Client: How does a binder cover a surface where greasy aromatic side chains sit among charges of both signs? My target is a Lar family restriction alleviation protein from Enterobacterales, and my binder is a nanobody, numbered sequentially along its chain.

Target sequence: MNSLTYLEWMKHLPKDDGSYSSCECPACGKKGLSYQYFGFDNGDIGWKVIWCETCKSGVKISRTKILEGASRLIDFQEQERFFETKPELKLIV

Starting nanobody: QVQLQESGGGLVQAGGSLRLSCAVSGISVSIIDVYWYRQAPGKQRELVAIIMETGDIYYADSAKGRFTISRDNTKNTVYLQMDNLKPEDTAVYYCNARYLTKSYWGQGTQVTVSS

Here is the predicted structure of the unmutated complex.
Amino acid sequence: MNSLTYLEWMKHLPKDDGSYSSCECPACGKKGLSYQYFGFDNGDIGWKVIWCETCKSGVKISRTKILEGASRLIDFQEQERFFETKPELKLIV
Amino acid sequence: QVQLQESGGGLVQAGGSLRLSCAVSGISVSIIDVYWYRQAPGKQRELVAIIMETGDIYYADSAKGRFTISRDNTKNTVYLQMDNLKPEDTAVYYCNARYLTKSYWGQGTQVTVSS
């Protein structure tokens, strides 16, 4: 069960997206966090969702720098499809 | 039940201003992300502006410098102030609320900008 606060998530996350796959989920303890960036096609600032593939607990980060080379969802339909295909996510903010 | 109702559209001359409202009921605007989209005839719906539950704000390039999104928690309403309007801003404008993985839409309000 995801009873963590946003701040508790932030304290647990690595500073580098490359480390998420080896990061333990702060809610269930299993290794492996996934992430997805969202934004416009301009600039290097956007938002992201981070979640555990095992327990589906996650967090939305409403403002983040998008790392160089990272994929982001810009198109309206792609953004909607992301959430439609993942109804089990238990996000907090 | 969550409902969104847009208002404030109409006909305006180029260079003019309009303020759109998105009145929200059934959920507090303080915990949702609110998006403004627009769709012109024959075109794809495009994102114009976002105000996140945190207060973070984003604009599309076409809106930067001319449009301002804001939120009034006491009226449970999100606004889109549109200044220096151009004919290419003519579209139906929709508000969308996202609460985590759930999404809610208004019916839209028509904005027509004449030269």

Consultant: It has to bury the nonpolar groups without stranding the charged ones. Initially, its CDR2 lies against the target's F40, W47, K60, S62 and R63, its CDR3 meets E80, F83 and L91, and its framework covers F76. All structures and effects here are model predictions, untested by experiment. Each candidate is compared with the parent sequence, the best design so far.

Client: In CDR2, Y58 rests on the target's F40, G46 and W47 and hydrogen-bonds to the backbone of G46 and S62. Would Y58H change binding?

Consultant: Yes, it is predicted to bind more strongly, and joins the parent sequence. Histidine keeps F40 and hydrogen-bonds to the target's D41. The nanobody shifts, bringing its M52 onto F40, R98 to Q79 and S103 to E80, while losing some other contacts. The gain may come from this whole repositioning.

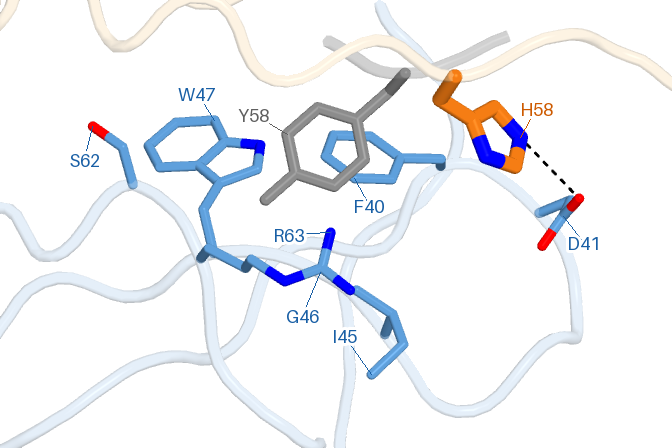
Y58H near the target's F40, D41 and W47, with the old side chain gray, the new one orange and target residues blue. Here and below, any dashes link polar atoms that lie close in one sampled model; the description keeps to bonds found in a majority of the models.

Client: Y99 in CDR3 has no consistent contact with the target. Does Y99P damage binding?

Consultant: It does; predicted binding suffers greatly, with no dependable bound arrangement. Lost contacts cannot explain that, but proline restricts the backbone and may distort the loop.

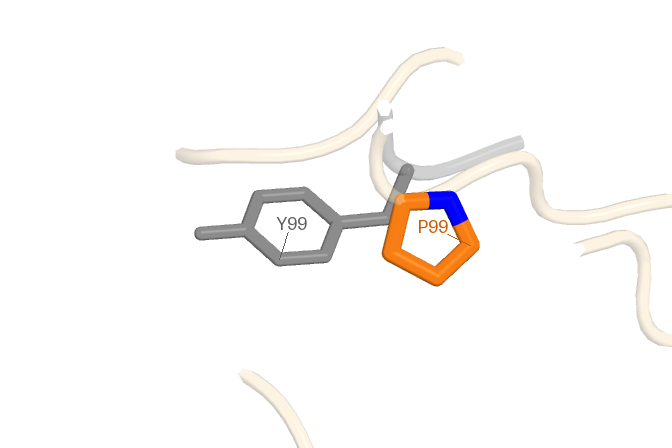
Y99P, with no target residue near enough to draw.

Client: T54 in CDR2 only grazes the target's S62. What's the verdict on T54Y?

Consultant: Unfavorable: much weaker predicted binding, and an uncertain placement. A bulky ring may not fit at this turn.

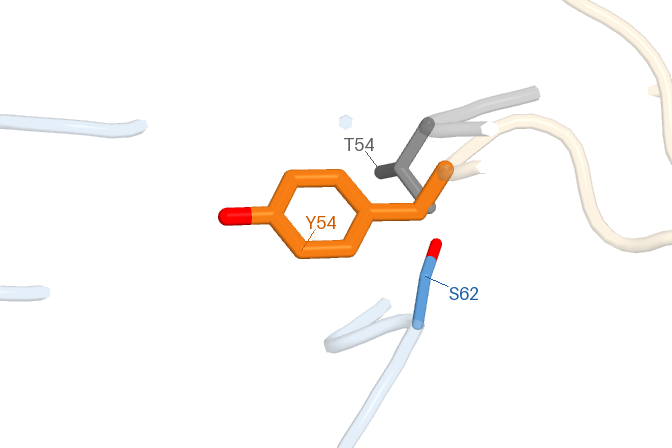
T54Y beside the target's S62.

Client: R98 in CDR3 hydrogen-bonds to the target's Q79. Does R98T lose or gain affinity?

Consultant: It is predicted to lose a great deal, and finds no settled position. Threonine is probably too short to replace arginine's contact.

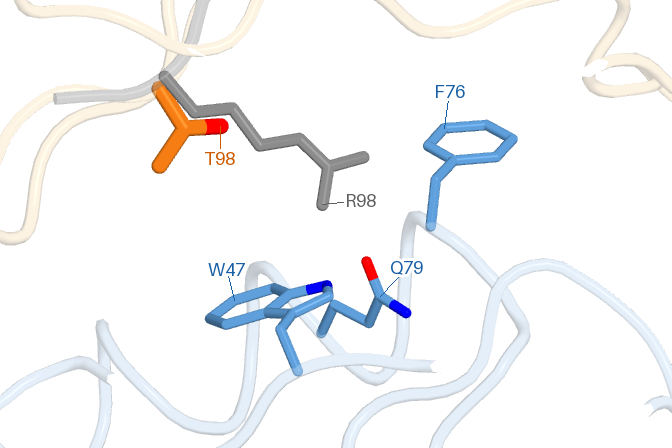
R98T laid onto the parent's pose, with the target's W47, F76 and Q79.

Client: Y35 in CDR1 hydrogen-bonds to the target's W47. Would Y35R bind any differently?

Consultant: No, essentially no differently in the model, so tyrosine stays. Arginine merely brushes W47 and Q79. As the nanobody shifts, its L47 and I50 gain the target's W47, while I50 and M52 leave F40. The exchanges may cancel.

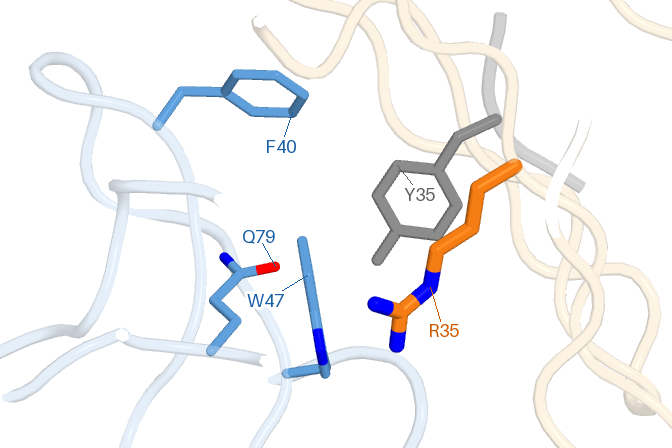
Y35R with the target's F40, W47 and Q79.

Client: Back to R98 and its bond to Q79. Assess whether R98P harms binding.

Consultant: It does, severely, in the prediction, and the docking is unreliable. Proline cannot donate that hydrogen bond and may also strain CDR3.

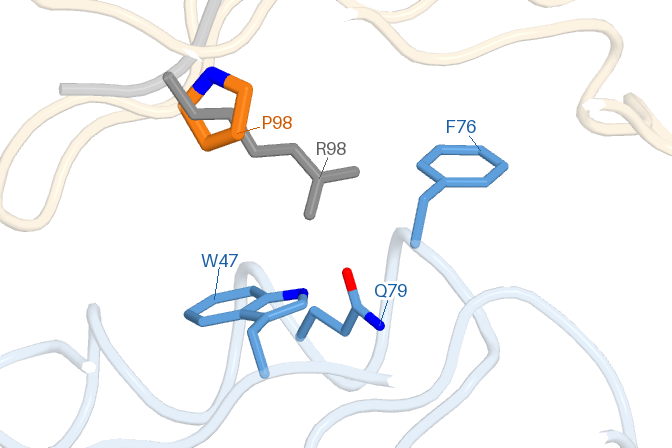
R98P laid onto the parent's pose, near the target's W47, F76 and Q79.

Client: S103 in CDR3 sits against the target's E80 and hydrogen-bonds to it. What's the verdict on S103N?

Consultant: Unfavorable: far weaker computed binding, with no clear bound geometry. Asparagine can donate hydrogen bonds too, so its extra bulk may be the trouble.

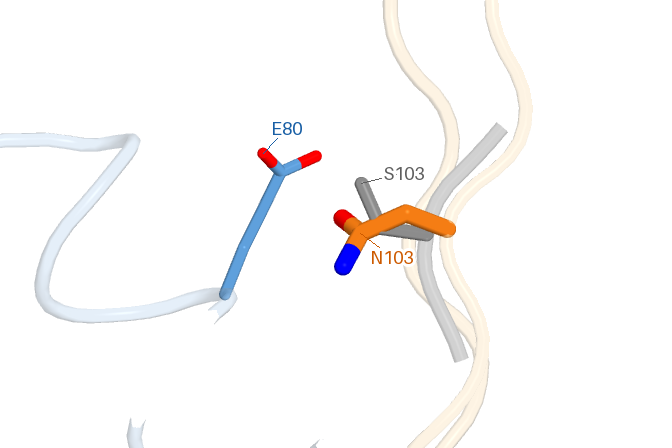
S103N beside the target's E80.

Client: T101 in CDR3 nestles against the target's F83 and L91. Does T101A gain or lose affinity?

Consultant: It loses predicted affinity, and its placement is doubtful. Alanine presumably fills less of this nonpolar patch, and it lacks the hydroxyl.

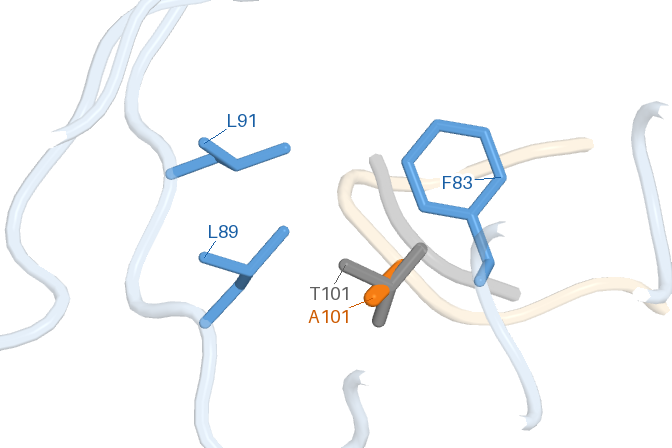
T101A with the target's F83, L89 and L91.

Client: H58 touches the target's F40 and bonds to D41. Would H58G alter binding?

Consultant: Yes, it is expected to bind far more weakly, with no trustworthy complex. Glycine offers nothing to either partner and may loosen the strand. Histidine's advantage over tyrosine therefore seems to be more than smaller size.

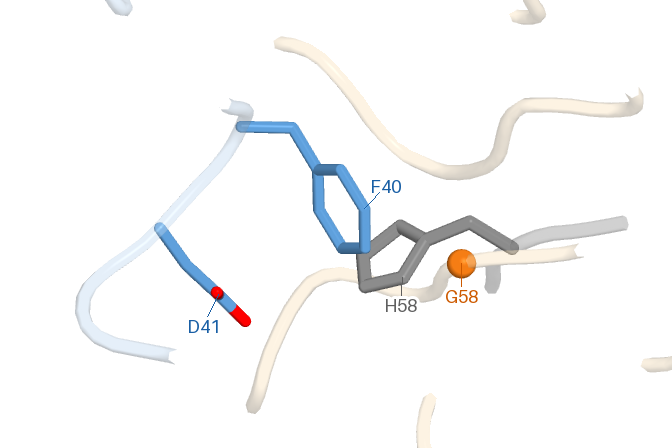
H58G near the target's F40 and D41.

Client: Does R98H, replacing the arginine that bonds to Q79, damage binding?

Consultant: It does; modelled binding falls sharply, and no convincing arrangement emerges. Histidine can hydrogen-bond, but it is shorter and mostly neutral, so reach or charge may matter.

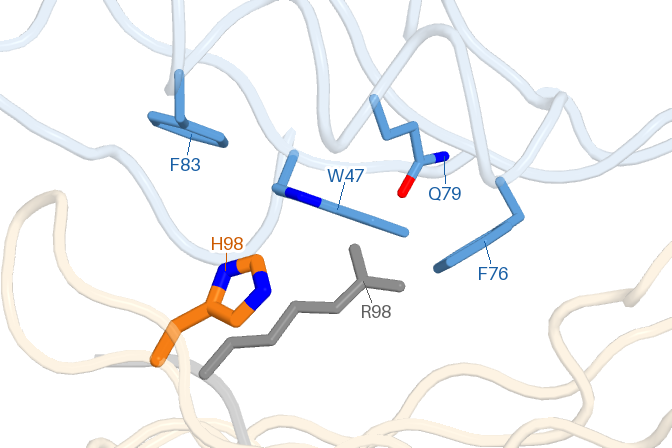
R98H with the target's W47, F76, Q79 and F83.

Client: What's the verdict on T101D, where threonine meets F83 and L91?

Consultant: Unfavorable: much weaker predicted binding, without a well-defined position. Burying a carboxylate against nonpolar side chains is probably costly.

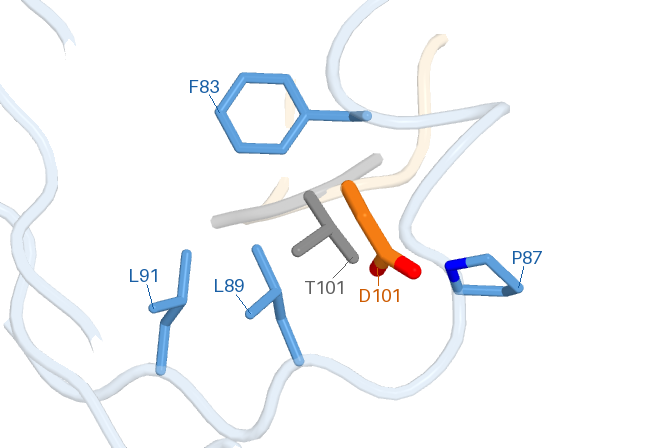
T101D near the target's F83, L89 and L91.

Client: And at that same contact with F83 and L91, does T101V lose or gain affinity?

Consultant: It loses affinity in the model, though less than aspartate, and its docking is also uncertain. Valine has nearly threonine's shape, so the hydroxyl may matter, perhaps for loop structure. The contacts don't settle it.

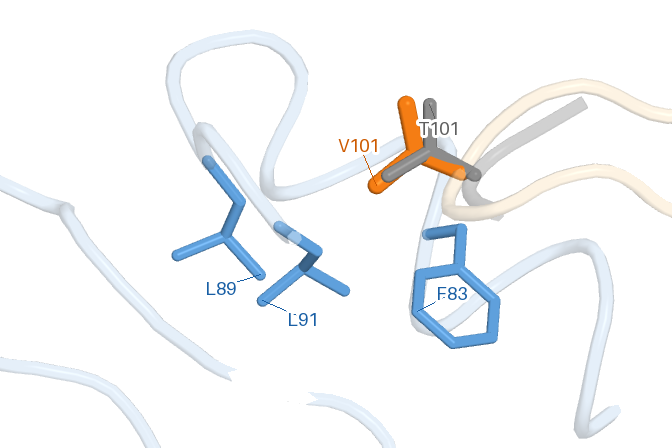
T101V with the target's F83, L89 and L91.

Client: E53 in CDR2 forms a salt bridge with the target's K60 and a hydrogen bond with S62. Would E53D bind differently?

Consultant: Yes, more weakly, by prediction. Aspartate keeps the S62 bond but loses the bridge. Being one carbon shorter, it apparently cannot serve both partners.

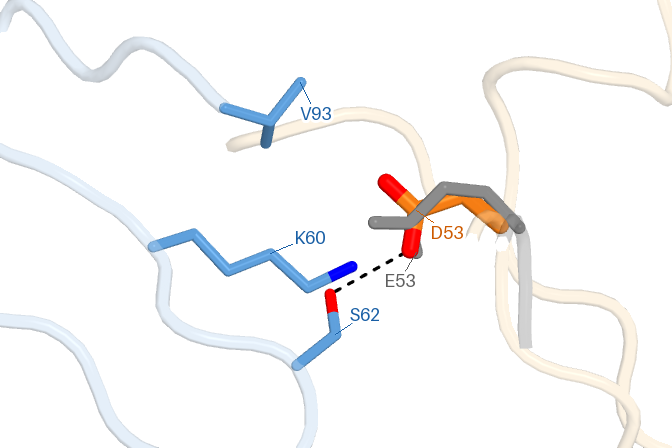
E53D with the target's K60, S62 and V93.

Client: D56 in CDR2 lightly brushes the target's R63. Assess whether D56R hurts binding.

Consultant: It does; computed binding suffers. The new arginine puts a positive charge beside R63, which likely repels it, and the binder's S103 no longer rests against E80.

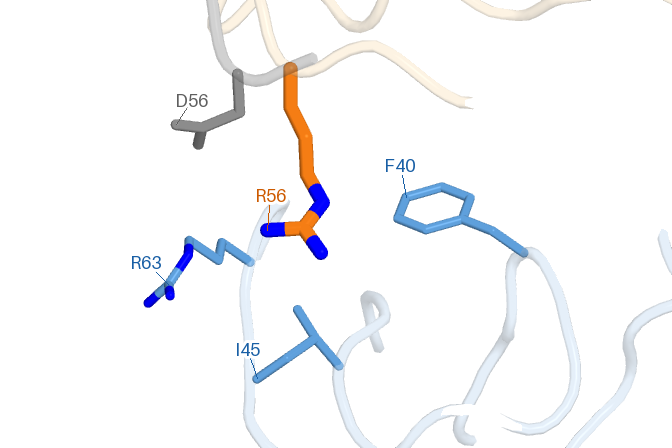
D56R near the target's F40, I45 and R63.

Client: What's the verdict on R98S, again at the Q79 hydrogen bond?

Consultant: Unfavorable: far weaker expected binding, with no reliable placement. Threonine, proline, histidine and serine all fare badly here, suggesting a need for arginine's long, positive side chain.

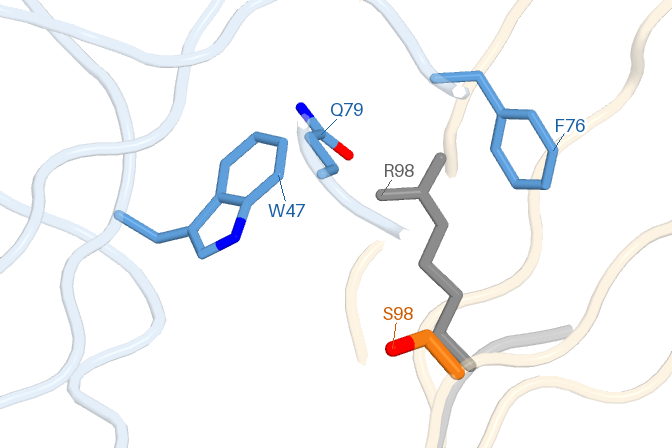
R98S with the target's W47, F76 and Q79.

Client: N96, at the base of CDR3, hardly reaches the target's E80. Does N96K lose or gain affinity?

Consultant: It gains predicted affinity and is carried into the parent sequence. Lysine forms a salt bridge with E80, plausibly because it adds both length and opposite charge. The binder's R98 trades its Q79 bond for contact with F83, and S103 stops resting on E80.

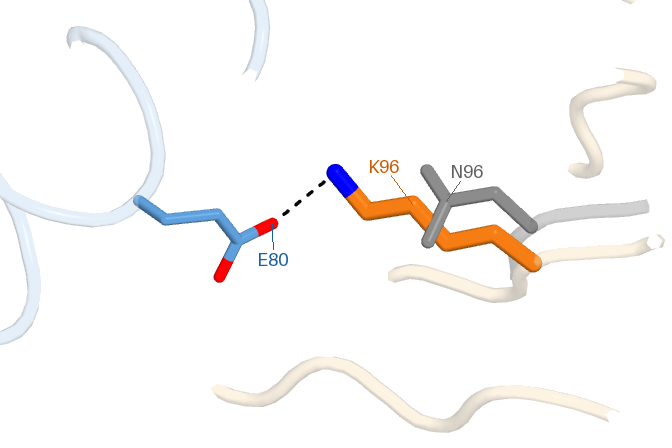
N96K beside the target's E80.

Client: Would E53F, replacing the glutamate that engages K60 and S62, change binding?

Consultant: Yes, modelled binding is weaker. Phenylalanine leans on the target's V93 but gives up both polar interactions, and that nonpolar contact seems insufficient compensation.

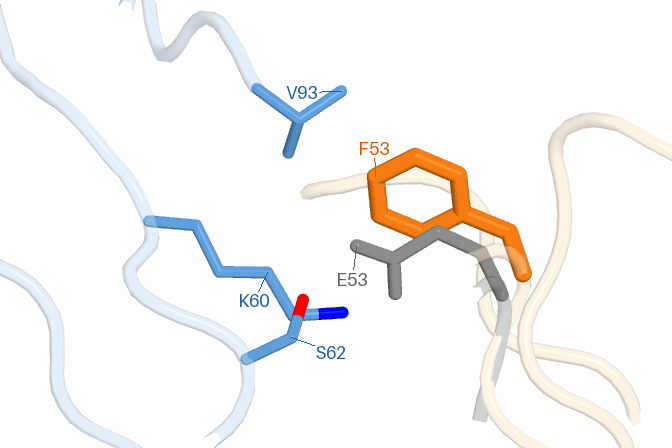
E53F with the target's K60, S62 and V93.

Client: M52 in CDR2 lies against the target's F40, W47 and S62. Does M52R damage binding?

Consultant: It doesn't; predicted binding improves, and the parent sequence takes the mutation. Arginine still covers both rings and adds a hydrogen bond to the S62 backbone. The binder's T54 gains contact with S62 and R63, and L100 with K60, while R45 and W105 leave F76. The new charge is near K60, but the binder's acidic D33 and E53 may offset that repulsion.

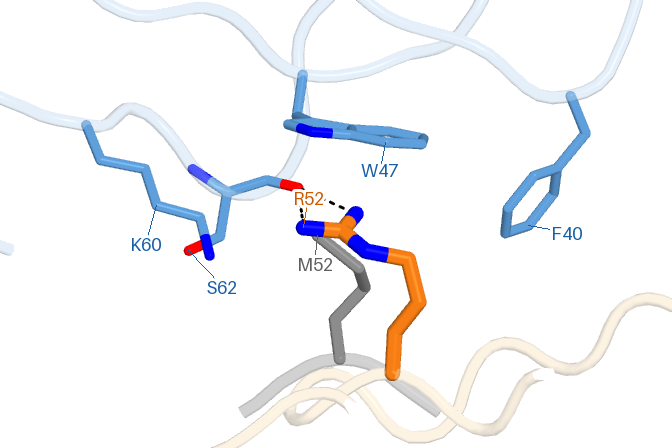
M52R among the target's F40, W47, K60 and S62.

Client: D56 now forms a salt bridge with the target's R63. What's the verdict on D56N?

Consultant: Unfavorable: much weaker predicted binding. Asparagine loses the bridge and touches F40 instead. The binder's Y35 picks up E80 and R52 picks up Q79, but D33 loses K60, I50 loses F40 and R52 loses W47. Together with D56R, this suggests that the negative charge helps hold CDR2 in place.

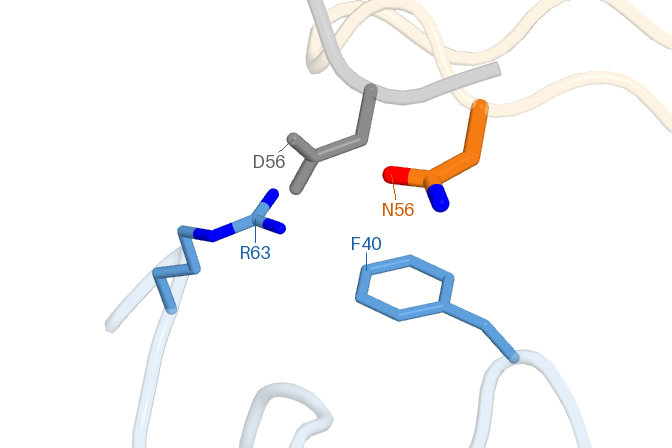
D56N near the target's F40 and R63.

Client: Which design comes out best overall?

Consultant: Y58H/N96K/M52R. It is predicted to bind far better than the starting nanobody, with moderate confidence in its interface.

Final sequence: QVQLQESGGGLVQAGGSLRLSCAVSGISVSIIDVYWYRQAPGKQRELVAIIRETGDIHYADSAKGRFTISRDNTKNTVYLQMDNLKPEDTAVYYCKARYLTKSYWGQGTQVTVSS

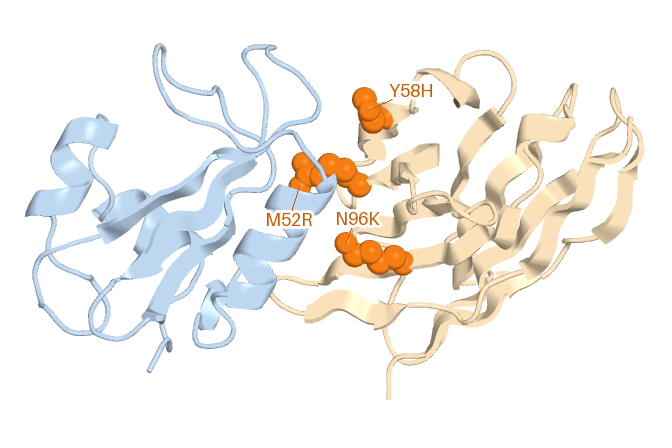
The final complex, with the target pale blue, the binder pale orange and the side chains changed from the start as orange spheres.

Client: So what does this target want from a binder?

Consultant: The predictions favor covered aromatic rings with matched charges around them. In CDR2, that means I50, R52 and H58 on the target's F40, with the long arginine also reaching W47 and the S62 backbone. They favor acids facing the target's basic residues, D33 at K60 and D56 at R63, plus glutamate at 53, which in the final model bonds to S62 without its earlier salt bridge.

In CDR3, they favor long, positive K96 and R98, both pairing with the target's E80. T101 lies on F83 and L91, L100 covers L91, I92 and V93, and the framework's Y37 and L47 cover F76.

They disfavor proline at 98 or 99, shorter side chains at 98, glycine at 58, added bulk at 54 or 103, and removing or reversing the charge at 56. Even look-alike mutations, such as E53D and T101V, are predicted to cost affinity, so both reach and polarity need to match the site.